The target is a fungal ribosomal protein/NADH dehydrogenase domain-containing protein.

Target sequence: MASALRKALPAAVREIRILACQTSEQSAGARNFIQKAYLDVKKANPDLPIMFREAQGTPARAFVRLERGVERQVSLSGAADSAEVEKRIASILPS

Starting nanobody, numbered sequentially along the chain: QVQLQESGGGLVQPGGSLRLSCAASGTIISDTTIGWYRQAPGKERELVASIFSFDLTNYAESVEGRFTISRDNVKNTLYLQMNSLKPEDTAMYYCRDDDTLSWGQGTQVTVSS

Structure prediction before any mutation:
């Protein structure tokens, strides 16, 4: 399945940070992204930090840091799988 | 400053096994995404396996089922268990902290009869 993130992302994207819980159902999509997509996204973007942080009791969320300190975020809570997570993160990337 | 030191490479026959180690300092590997990359002669470095702060793992298709990434959080050391080795696995193997983009120096694995 083609993914919005499994390609070279805009140069303005400087970091992606994902908060997720190890066990909750609301973070299941974020965990699925780690298992299904990370390798391909990293292959396409080898020098883009894609960081994962555990956040017990906190709804899953992605943050994208752009040039000049600009940061955007999107909820990942309730995403069923990697495809939905990838779509949500792509929705906050610059054109 | 992050320092990564790989060890455990060597010459092995096809079908054999090796276990690579990566001793880390200046980073806490339980808190980061850290992985193994390899570079065969004339090729680009490729990500082989990653382990995440969640202890979830990801493997390249070419090694899945044969290689196992793990870590010892007390020793702050990353491991790669390589089984059923093939000549195609011959490469310089590097550990990398993918949060800081820091590389180790590499350890050579050579699979030949």
């Amino acid at each position: 399945m083609a993914s919005a993130l499994r390609k070279a992302l805009p140069a303005a994207v400087r970091e992606i940070r994902i908060l997720a819980c190890q066990t909750s159902e609301q973070s299941a999509g974020a965990r699925n992204f780690i298992q299904k997509a990370y390798l391909d996204v990293k292959k396409a973007n080898p020098d883009l930090p894609i960081m994962f942080r555990e956040a017990q009791g906190t709804p899953a969320r992605a943050f994208v840091r752009l040039e000049r300190g600009v940061e955007r975020q999107v909820s990942l809570s309730g995403a069923a799988d990697s495809a939905e997570v990838e779509k949500r993160i792509a929705s906050i990337l610059p054109s | 400053q992050v320092q990564l030191q790989e060890s455990g490479g060597g010459l092995v026959q096809p079908g054999g096994s090796l276990r690579l180690s990566c001793a880390a300092s200046g980073t806490i590997i339980s808190d980061t995404t850290i992985g193994w990359y390899r570079q065969a002669p004339g090729k680009e470095r490729e990500l082989v396996a990653s382990i995440f702060s969640f202890d979830l793992t990801n493997y390249a298709e070419s090694v899945e089922g044969r290689f196992t990434i793990s870590r010892d959080n007390v020793k702050n050391t990353l491991y790669l268990q390589m089984n059923s080795l093939k000549p195609e696995d011959t490469a310089m193997y590097y550990c990398r902290d993918d949060d800081t983009l820091s590389w180790g120096q590499g350890t050579q694995v050579t699979v030949s009869s």

All structures and binding outcomes here were computed rather than measured.

D31K+T33V, in the binder's CDR1, was predicted to benefit binding relative to the starting design. Position 31 kept its backbone hydrogen bond to the target's R53. Valine, replacing threonine's hydroxyl with a methyl, still touched the target's Y38 and added its F52, plausibly suiting this aromatic patch. The binder's D98 also gained a salt bridge to the target's K42. Neither mutation could be credited alone, and both were carried forward.

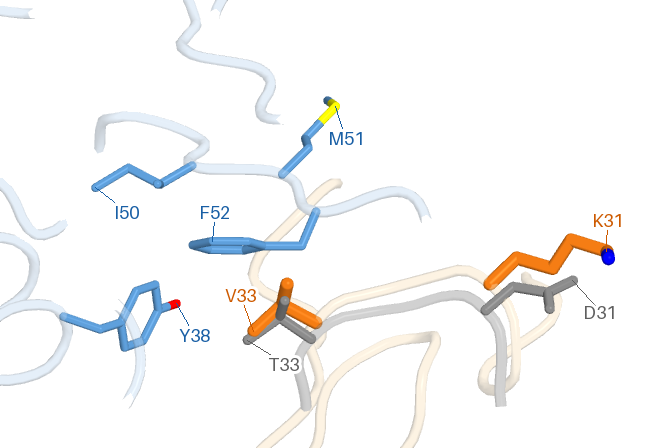
D31K+T33V beside the target's Y38, M51 and F52, with old side chains in gray, new ones in orange and target residues in blue. Throughout, dashed lines are the polar contacts of just the one model drawn; only those that persist from model to model count as bonds in the text.

The L101F mutant, altered in CDR3, was predicted to bind far more weakly than the running best. Phenylalanine kept leucine's contacts with the target's D47 and P49 and added L48, but the binder lost its D98 salt bridge and K31 hydrogen bond. The ring may have nudged its neighbors out of place.

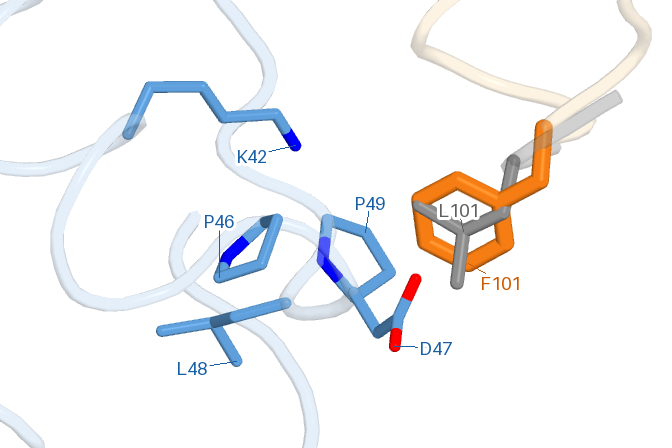
L101F beside the target's D47, L48 and P49.

Think of D98Y, also in CDR3, as a large predicted downgrade. Aspartate had paired with the target's K42 and hydrogen-bonded to its Y38, whereas tyrosine is bulky and uncharged. The mutant could not be placed reliably on the target, so its contacts were unknown.

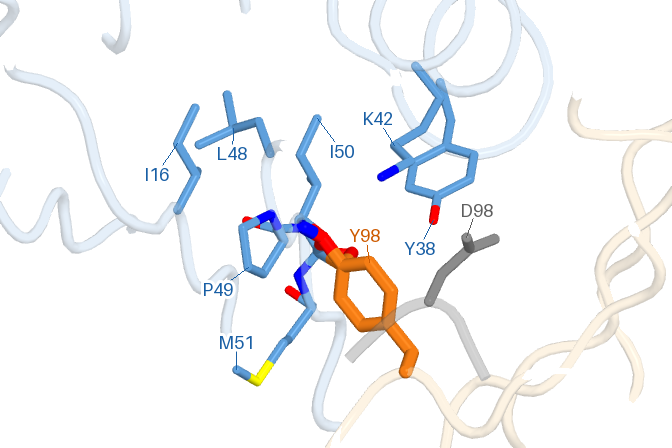
D98Y near the target's Y38, K42 and I50.

N58H, in the binder's CDR2, strongly disfavored predicted binding. Asparagine had hydrogen-bonded to the backbone of the target's I34 and touched L39. Histidine kept L39 but shifted to Q35, while the binder's framework residue L47 lost the target's K42. A ring may have been too bulky against this helix.

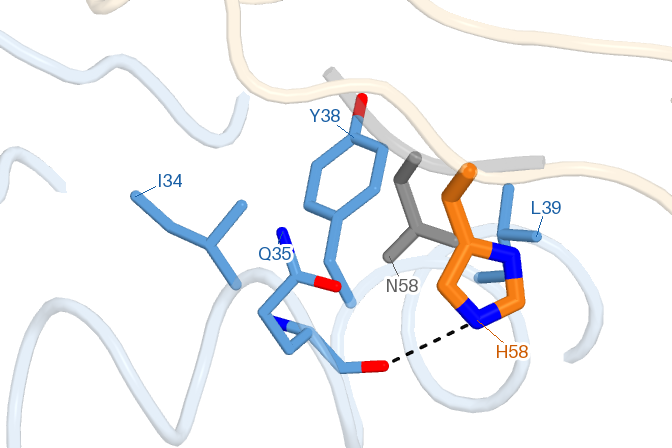
N58H beside the target's I34, Q35 and L39.

For S53A, in CDR2, the computed call was favorable. Serine's hydrogen bond to the backbone of the target's F52 gave way to alanine packing against that residue. The binder's V33, F54 and L56 also picked up the target's M51, C21 and F52, respectively. A snugger nonpolar fit apparently outweighed the lost bond, and S53A joined the running best.

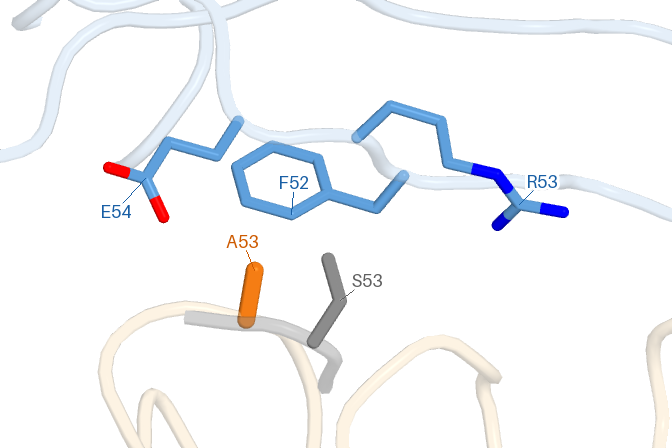
S53A beside the target's F52, R53 and E54.

D98W came out as a probable large impairment. Aspartate's salt bridge to the target's K42 is beyond tryptophan's chemistry, and no dependable model of the complex emerged. As with tyrosine, lost charge, added bulk or both could have been responsible.

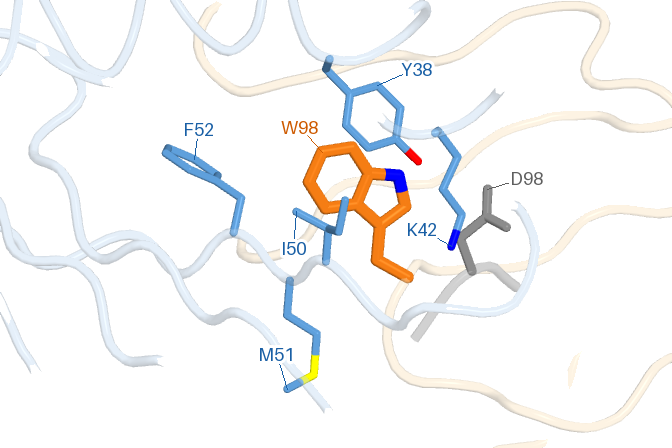
D98W near the target's Y38, K42 and M51.

D98P was likely very detrimental to binding relative to the running best, and it too left the binder's placement uncertain. Proline is small, so bulk alone could not explain all the results here. It may have distorted CDR3, but the common thread was losing the negative charge facing the target's K42.

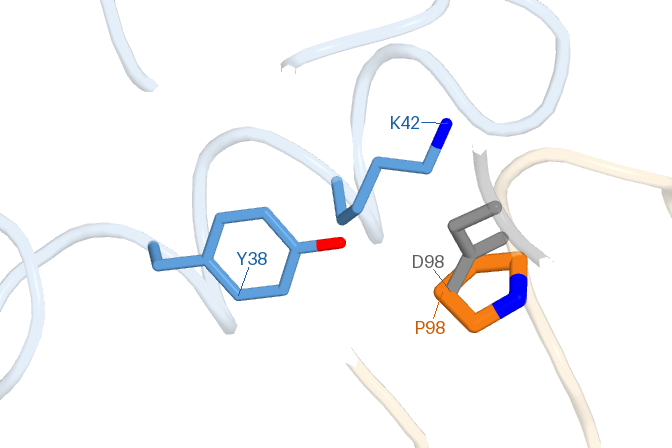
D98P near the target's Y38 and K42.

The K31Y+R96K mutant had far weaker predicted binding than the running best. Y31 preserved the backbone hydrogen bond to the target's R53. In CDR3, K96 kept arginine's hydrogen bond to the backbone of the target's P46 and remained near the like-charged K42, but lost the salt bridge to D47. Arginine's longer, forked side chain may have been needed to reach both partners, though K31Y could have shared the blame.

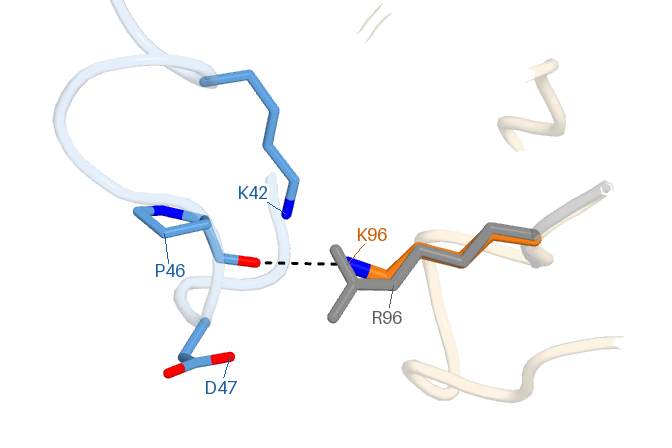
R96K beside the target's K42, P46 and D47.

L56D, in CDR2, amounted to a large downgrade in modelled binding. Leucine had rested against the target's R31, I34 and F52, and aspartate retained only I34. The binder's A53 and F54 lost the target's F52 too, despite a new backbone hydrogen bond from the binder's T57 to the target's Q35. A charge probably sat poorly in this greasy cluster.

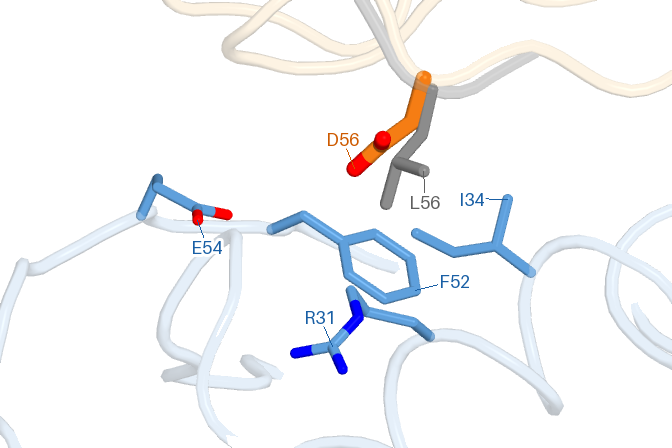
L56D beside the target's R31, I34 and F52.

F54S+N58I, both in CDR2, disfavored predicted binding. Phenylalanine had spread across the target's A20, C21, Q22, F52 and E54, while serine reached only E54, forming a hydrogen bond. Isoleucine traded asparagine's hydrogen bond and L39 contact for packing against the target's I34 and Y38. Losing the ring's broad coverage was a plausible cause, but the two effects could not be separated.

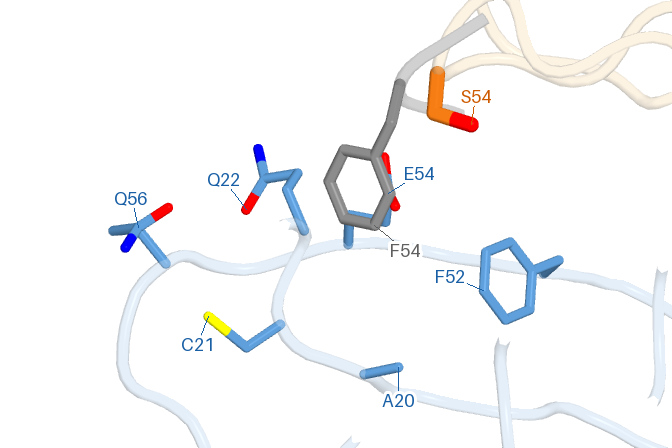
F54S near the target's A20, C21, Q22, F52 and E54.

The computed verdict on L101I was strongly unfavorable. Isoleucine held on to the target's D47 but lost P49, and the binder's D98 exchanged its salt bridge for a hydrogen bond to the target's Y38. Phenylalanine here had also cost that bridge, suggesting that leucine's shape mattered beyond its hydrophobicity.

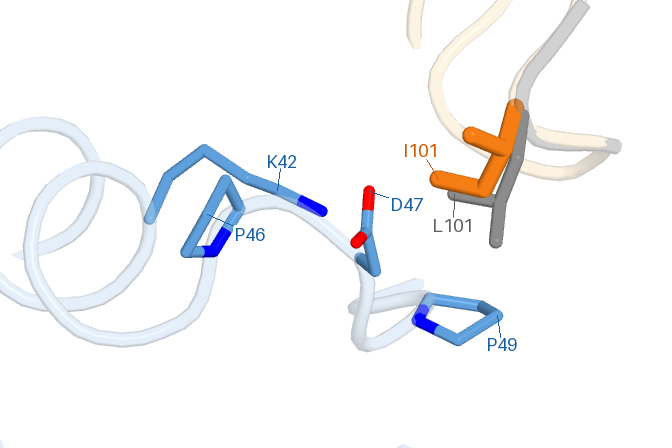
L101I beside the target's D47 and P49.

L56T registered as a probable impairment. Like aspartate, threonine kept the target's I34 but fell short of R31 and F52, and the binder's V33, L47 and A53 each lost some packing. The drop was milder than with aspartate, consistent with a site that preferred a longer nonpolar side chain and particularly disliked negative charge.

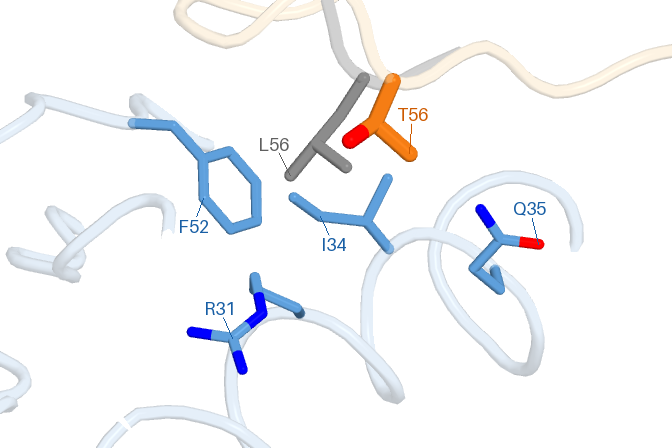
L56T beside the target's R31, I34 and F52.

S50D+R96N was likely to be highly detrimental to binding. It put a charge at CDR2 position 50, where serine had only grazed the target's Y38, and removed the arginine that engaged the target's P46 and D47. With no trustworthy binding arrangement to inspect, the damage could not be assigned to either mutation.

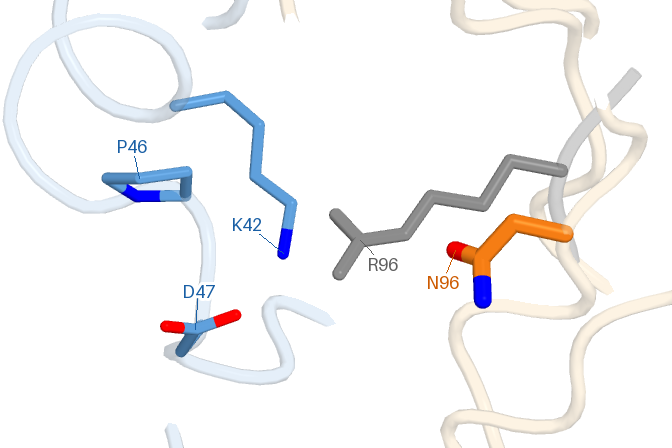
R96N near the target's K42, P46 and D47.

Predicted binding of the V33F mutant was far weaker than that of the running best. Phenylalanine kept valine's contacts with the target's Y38 and M51 and added I34, I50 and F52. These gains did not explain the outcome, though the ring may have overfilled a space that suited valine.

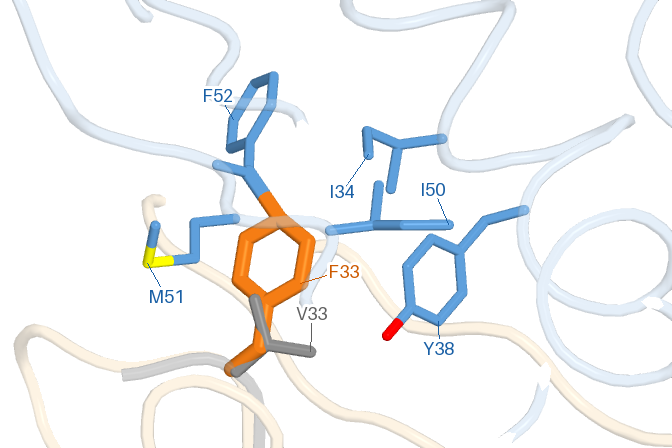
V33F among the target's I34, Y38, I50, M51 and F52.

Count D99V, in CDR3, as a large predicted downgrade. Valine still touched the target's M51 but could not reproduce aspartate's salt bridge to R53. The binder's V33, A53 and F54 also lost packing, and new hydrogen bonds elsewhere did not compensate. The charge pair may have helped seat the neighboring loops.

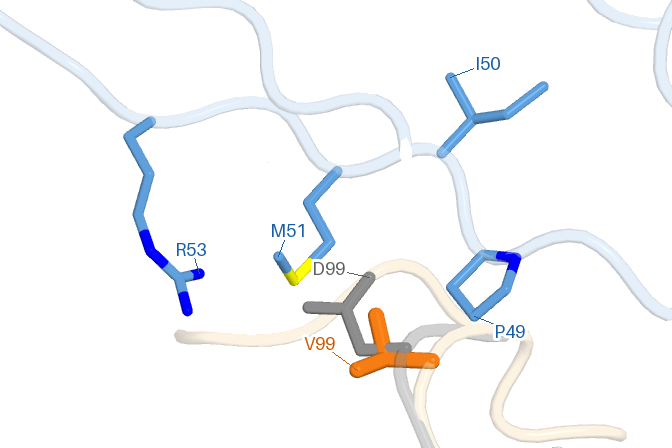
D99V beside the target's M51 and R53.

N58G, in CDR2, favored predicted binding. Glycine gave up asparagine's hydrogen bond to the target's I34 and only brushed Q35 and L39, while the binder's S50 settled against the target's Y38. Removing the side chain may have let the helix fit more comfortably, in keeping with the poorer showing of the histidine and isoleucine mutants. N58G was kept.

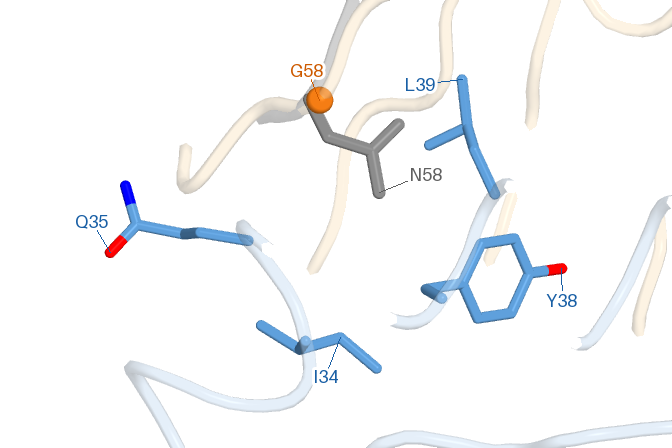
N58G beside the target's I34, Q35, Y38 and L39.

The best design overall carried D31K+T33V+S53A+N58G. It had a confidently modelled interface and was predicted to bind far better than the starting nanobody.

Final sequence: QVQLQESGGGLVQPGGSLRLSCAASGTIISKTVIGWYRQAPGKERELVASIFAFDLTGYAESVEGRFTISRDNVKNTLYLQMNSLKPEDTAMYYCRDDDTLSWGQGTQVTVSS

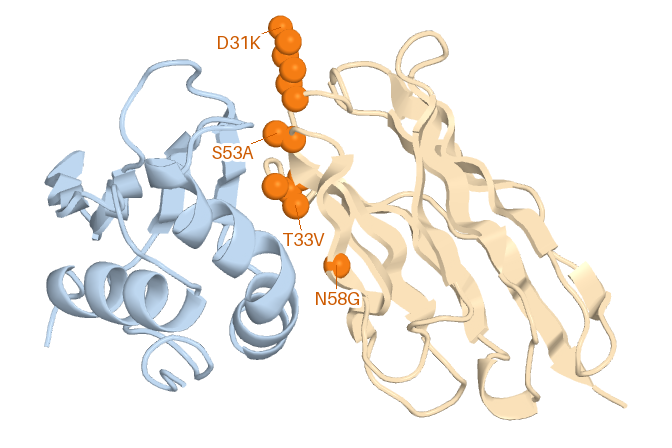
The final complex, with the target in pale blue, the binder in pale orange and side chains that differ from the start as orange spheres.

For this target, the predictions favored a fitted nonpolar core. The binder's V33, F52, A53, F54 and L56 covered the helix and strand surface around the target's I34, Y38, M51 and F52, with framework L47 against the target's Y38, L39 and K42. The preferred side chains were a compact hydrophobe at binder position 33, alanine at 53, leucine at 56, probably an aromatic at 54, and none at 58.

In CDR3, the predictions favored matched charges: the binder's D98 with the target's K42, D99 with the target's R53 and, less cleanly tested, R96 with the target's D47. Leucine at binder position 101 fitted best against the target's P49.

They argued against breaking those salt bridges, putting short polar residues at 56, or introducing rings at 33, 58 or 101. Extra contacts did not guarantee better predicted binding, and giving up a hydrogen bond could pay off when neighboring residues packed more closely.